# A helical minibinder against a Vibrio porin family protein

The binder covered a largely nonpolar surface on a porin family protein from Vibrio, formed by the target's N-terminal helical segment, the face of several strands and a tryptophan-bearing loop. Every structure here was predicted, and every binding outcome was inferred from those models without measurement.

Target sequence: MKKITLWSLAIICLLPALSYAQPISSTAGISYEFSTIKVGNTNTHVNGPRFQASAELPWGNIKGVAATLSDNSVDYSYYTLAVEKPIPIKTSNFYISPEAGITYADYTYNSYSKSDFGPEVGMSIGYIINEKLQVQSNYNHLFAMKSSQVNLEEDSVSLGVKYRFN

Starting binder, 75 residues: DEKEKKREEAIASINALNETASNALSLAAYFKKLADDDDDDDSDEYKKIAEFLIVSASFLKSAAQGIQYEIKLDQ

In silico complex, binder last:
Amino acid sequence: MKKITLWSLAIICLLPALSYAQPISSTAGISYEFSTIKVGNTNTHVNGPRFQASAELPWGNIKGVAATLSDNSVDYSYYTLAVEKPIPIKTSNFYISPEAGITYADYTYNSYSKSDFGPEVGMSIGYIINEKLQVQSNYNHLFAMKSSQVNLEEDSVSLGVKYRFN
Amino acid sequence: DEKEKKREEAIASINALNETASNALSLAAYFKKLADDDDDDDSDEYKKIAEFLIVSASFLKSAAQGIQYEIKLDQ
Repeated sequence: MKKITLWSLAIICLLPALSYAQPISSTAGISYEFSTIKVGNTNTHVNGPRFQASAELPWGNIKGVAATLSDNSVDYSYYTLAVEKPIPIKTSNFYISPEAGITYADYTYNSYSKSDFGPEVGMSIGYIINEKLQVQSNYNHLFAMKSSQVNLEEDSVSLGVKYRFN
Repeated sequence: DEKEKKREEAIASINALNETASNALSLAAYFKKLADDDDDDDSDEYKKIAEFLIVSASFLKSAAQGIQYEIKLDQ
């Protein structure tokens, strides 16, 4: 609980400061995520809520993500800072949005606990309902970066909604 | 004309990414100071947040460089 508050505060403080410095749109979103986590040779399936916020720049967006996922025995939380570039699909309300970023992930299974940093890549497909509201599906992959003996990798899909504040 | 507008938007985004990276480094310094002043349970977490912000700043600078390179290829 305290850990999630500290990380979320750090990310939120970073993103709103950019939005205030430039008169650009901000978004916030909530989604549900299904994820497969690989730790060493073990695969674990977790799911849970995913929250995002972004600052929309002329070229693309800076996005923050926080998620808390679990199953019966595993708790998995992650925090991401990413850059994404939404690309509209002509003559439609759909867009695709490739992204790349850095993730900090925290994996807990009973007494075993592992934290790691890693680069992530992803692709989103979104549908613009109106100027305020969108539906978005996301696929993300987290690469193992710091561990040479026990790797932490993740593949995830999520579906949710986004709201634009300006 | 359209190419020029895209270039101006890319330059503005490069500046925003570099500014965000600078802000992330400042925020990382703040969390490092909290970690040094707080020698208890939260100190380790403050250090992790600071490290994340430093790595994130490097990533944002690299993204800005990538956009800069994209502009050069379109010249």

Two binder helices met the target. Each design was made from, and compared with, the best one so far, called the reference. Mutated positions always belong to the binder.

## The loop and the strand face

The first design combined S to L at position 13, L to I at 60, A to Q at 63 and E to I at 70. Binder S13 and E70 had hydrogen-bonded to target W59, while L60 rested on target L81 and A63 grazed target V83. Predicted binding was greatly reduced, and no reliable pose emerged. Removing both hydrogen-bonding groups may have contributed, but the four effects could not be separated.

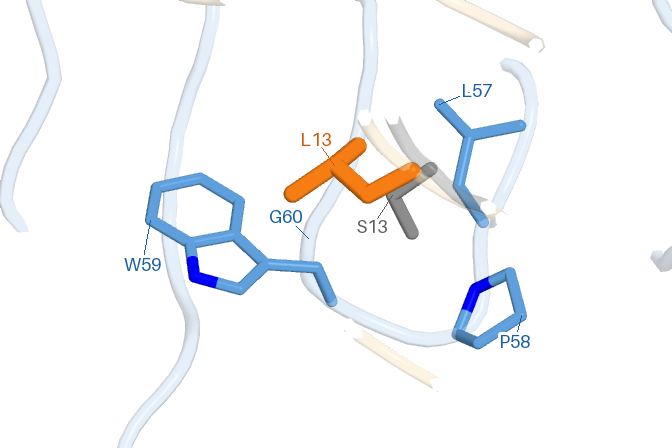
S to L at position 13, overlaid on the reference pose near target L57, P58 and W59, with the old side chain gray, the new one orange and target residues blue. In every panel, a dashed line is a polar contact in that particular model; the text follows the consensus of the predictions, so the two can differ.

F to L at position 52 changed a helix 2 residue that touched target W7, T80, L81, I102, Y104 and F117. This mutation alone was predicted to impair binding severely. The binder could not be placed with confidence, probably because leucine lacked the broad ring that bridged the target's helix and strands.

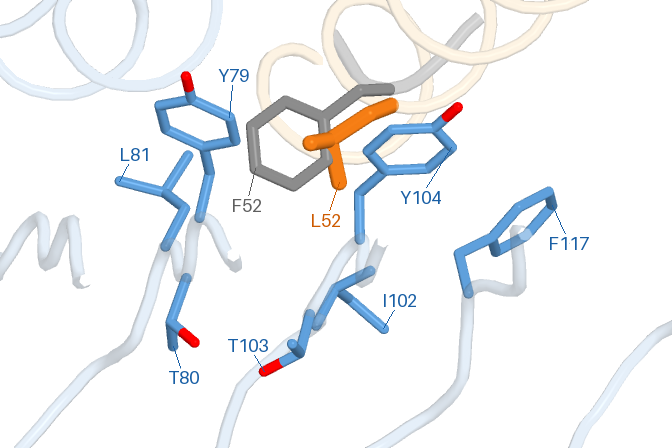
F to L at position 52, among target T80, L81, I102, Y104 and F117.

K to L at position 48 and V to L at 55 replaced side chains lying against target Y104 and I102, respectively. The design came out far behind in the prediction, without a dependable pose. Leucine may have lacked lysine's reach and polar tip, or crowded the space that valine had filled.

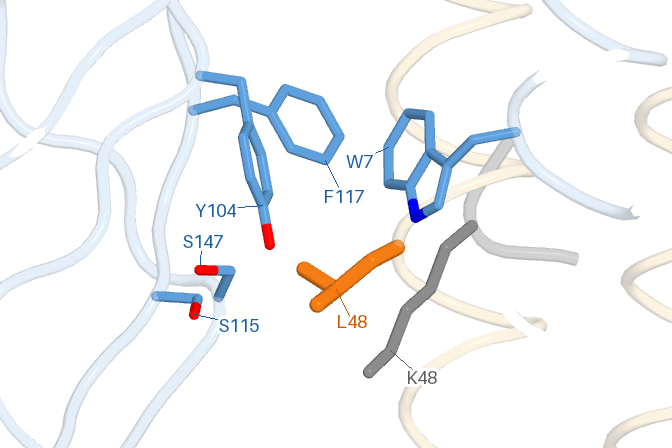
K to L at position 48, near target W7, Y104 and F117.

## Helix 1 and its neighbors

A to W at position 10 enlarged a residue that had only brushed target W59. The result was expected to be a much weaker binder. No trustworthy contacts were available to explain this, though a bulky, rigid indole may have fitted poorly beside the loop.

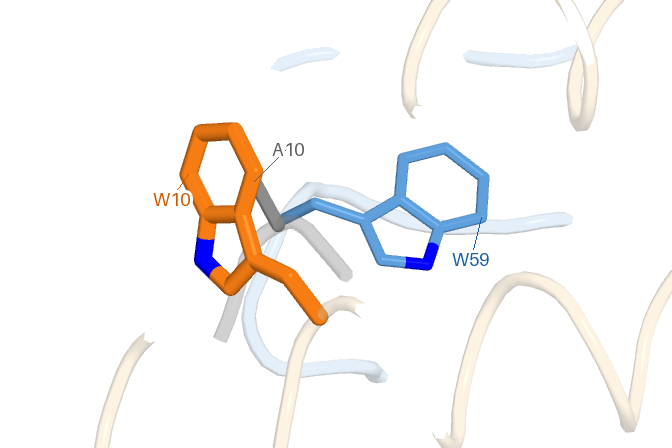
A to W at position 10, beside target W59.

A to K at position 10 came with N to R at 23, where the old residues had made glancing contact with target W59 and L14, respectively. The pair was predicted to improve binding and became the reference. Binder K10 lay against target W59, while R23 only skimmed target C13, L14 and P16. A flexible lysine can lie along an indole ring, which may have helped, but neither mutation was tested alone.

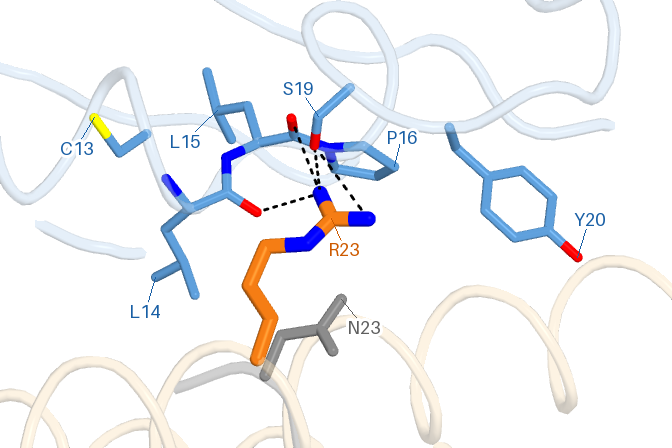
N to R at position 23, near target C13, L14, L15 and P16.

L to F at position 17 altered a contact with target I62. Predicted binding was improved, and the mutation was carried forward. The ring reached target L57, W59 and V83 as well as I62, suggesting that it better filled the nonpolar space between loop and strands. Elsewhere, binder R23 gained a hydrogen bond to the backbone of target C13, L27 shifted from target A10 to C13 and L14, and binder K10 lost its contact with target W59.

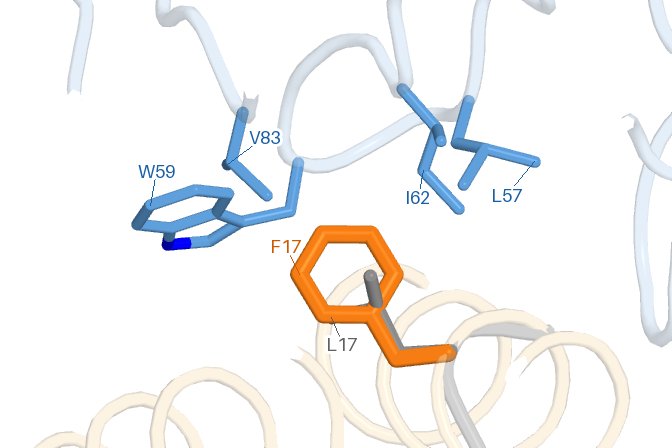
L to F at position 17, among target L57, W59, I62 and V83.

## Helix 2 along the strands and loop

The next design carried S to T at position 13, F to Y at 59, A to V at 63 and I to L at 67. Binder S13 and I67 had touched target W59, F59 had covered target A82, V83 and A100 through I102, and A63 had scarcely reached target V83. Together the mutations were predicted to be beneficial, and all four entered the reference.

Binder T13 kept the backbone hydrogen bond to target W59 and added contact with target L57. Y59 hydrogen-bonded to the backbone of target A100, V63 settled against target V83, and L67 stayed on target W59. That tryptophan regained binder K10 but lost its contact with F17 and its bond to E70. These conservative changes plausibly tightened the fit, though none could be credited individually.

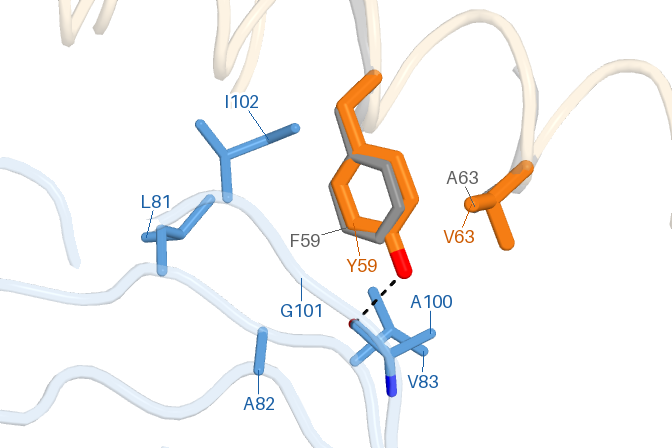
F to Y at position 59 and A to V at 63, by target V83, A100, G101 and I102.

A to Y at position 16 was joined by K to I at 48, L to V at 60 and L to R at 67. Binder A16 had touched target L57, L60 target I62 and L81, and L67 target W59. K48 by then lay against target W7 and Y104, hydrogen-bonding to the latter. The combination was predicted to be strongly deleterious and gave no credible pose. Crowding at 16, the missing lysine bond and poorer nonpolar packing were all possible causes.

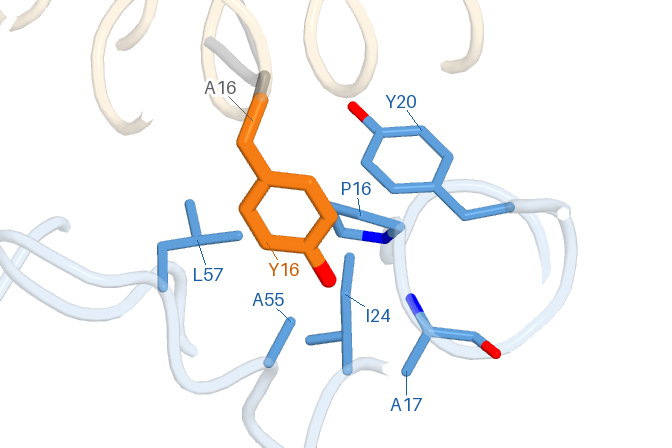
A to Y at position 16, overlaid on the reference pose near target P16, Y20 and L57.

E to R at position 51 reversed the charge of a residue resting on target F117. Predicted binding was essentially unchanged, so the reference kept glutamate. Arginine touched the same ring, suggesting that this contact depended more on the side chain's carbon stem than on its charge.

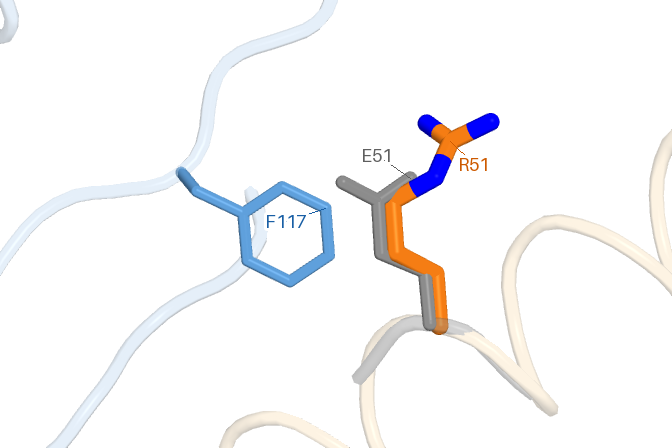
E to R at position 51, beside target F117.

Another design combined A to S at position 24, K to S at 48, L to F at 60 and L to K at 67. The old residues had met, in order, target L14, W7 and Y104, I62 and L81, and W59. It fell far behind the reference in the prediction, with its placement uncertain. As in the earlier design that altered 48, 60 and 67, a lost lysine bond or a charge replacing leucine could have been responsible.

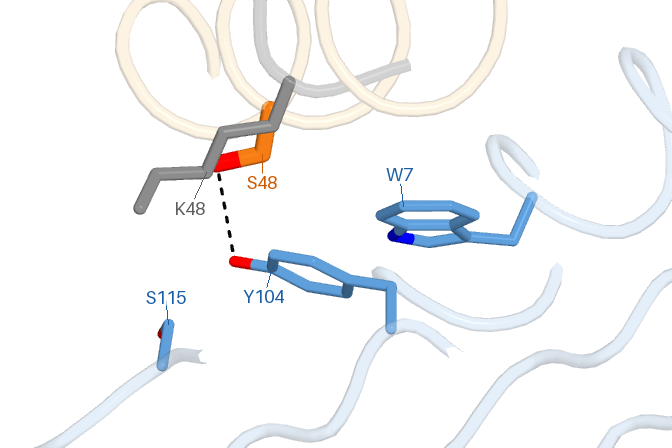
K to S at position 48, near target W7, Y104 and S115.

## The flank of helix 1

Y to A at position 30 removed a ring that had no persistent target contact. The mutation was predicted to be neutral and was not kept. Alanine also stayed clear of the target, which probably explained the tolerance, although binder E45 lost its contact with target L6.

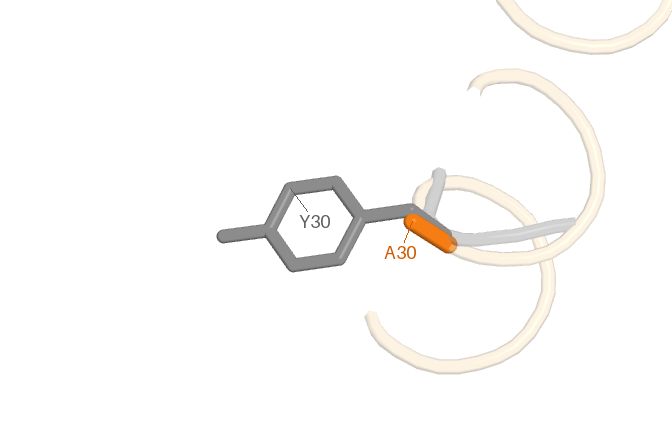
Y to A at position 30, with no target residue near enough to draw.

E to A at position 19 removed a charge that had likewise lacked a stable partner on the target. This design came out about level in the prediction, and the reference stood. Alanine formed no lasting contact either, so the position seemed to contribute little.

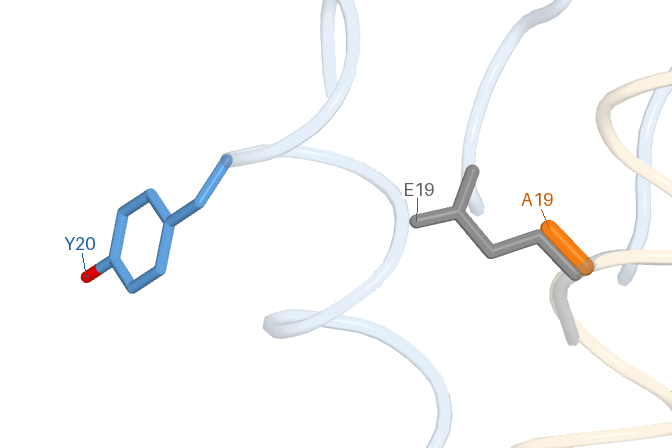
E to A at position 19, near target Y20.

## Contacts across both helices

F to D at position 17 and L to G at 60 changed two residues that shared target I62, with F17 also touching target L57 and V83, and L60 target L81. Predicted binding was sharply reduced, and no convincing complex formed. Aspartate likely put a charge in a nonpolar patch, while glycine removed packing and may have loosened the helix.

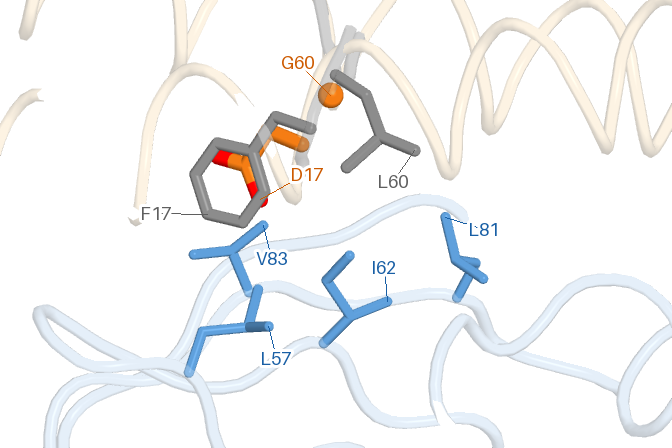
F to D at position 17 and L to G at 60, overlaid on the reference pose by target L57, I62, L81 and V83.

E to F at position 9, A to I at 16, F to M at 52 and L to F at 67 were made together. Binder E9, A16 and L67 had touched target P58, L57 and W59, respectively, and F52 had spanned target W7, Y79, T80, L81 and F117. The design was expected to be a far weaker binder, and its pose was unresolved. Losing the ring at 52 was a plausible cause, given the leucine result, but three bulkier residues could also have crowded the loop.

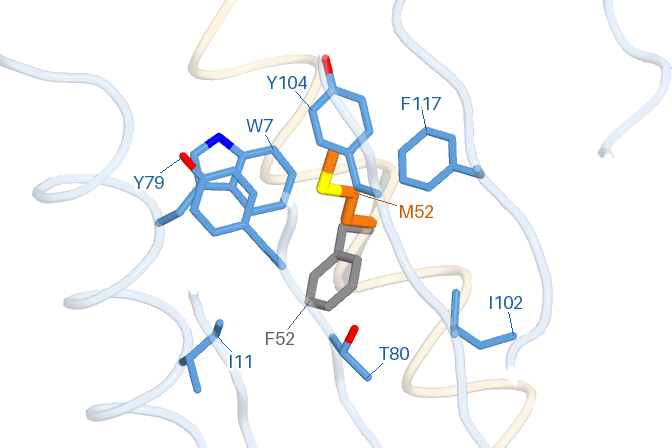
F to M at position 52, overlaid on the reference pose among target W7, Y79, T80 and F117.

E to A at position 19 was combined with R to Q at 23, E to Y at 51 and Y to Q at 59. Binder E19 had no regular partner, and E51 touched target F117. R23 had hydrogen-bonded to the backbone of target L14 and L15, and Y59 to that of target A100 while covering nearby strand residues. The set was predicted to impair binding greatly and yielded no reliable pose. Since the mutation at 19 had been neutral alone, the other three were likelier causes, particularly those at the hydrogen-bonding positions.

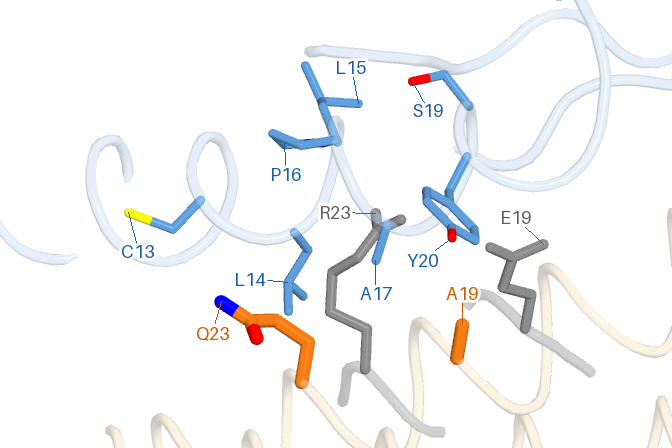
R to Q at position 23 and E to A at 19, near target C13, L14, L15, P16 and Y20.

## The whole interface

The best design carried K10, T13, F17, R23, Y59, V63 and L67 in place of the starting residues. It was expected to be a much stronger binder than the start, and its interface was modelled with confidence.

Final binder: DEKEKKREEKIATINAFNETASRALSLAAYFKKLADDDDDDDSDEYKKIAEFLIVSASYLKSVAQGLQYEIKLDQ

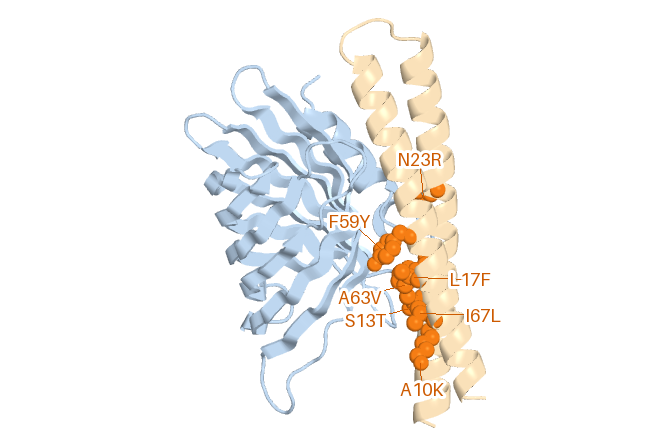
The final complex, with the target pale blue, the binder pale orange and side chains that differ from the start as orange spheres.

The predictions favored aromatic binder residues over the target's nonpolar surface, most clearly F52 between helix and strands and F17 between loop and strands. Support for the other substitutions came only from combinations: T13, R23 and Y59 hydrogen-bonding to the target backbone, V63 against target V83, and K10 and L67 around target W59. Every design that replaced binder A16, K48 or L60 fell far behind in the prediction, though always with other mutations present.

Binder positions 19 and 30 tolerated alanine, and 51 tolerated a charge reversal. The predictions argued against tryptophan at 10 and loss of the ring at 52 and, less directly, against charge at 17 or 67 and added bulk at 16.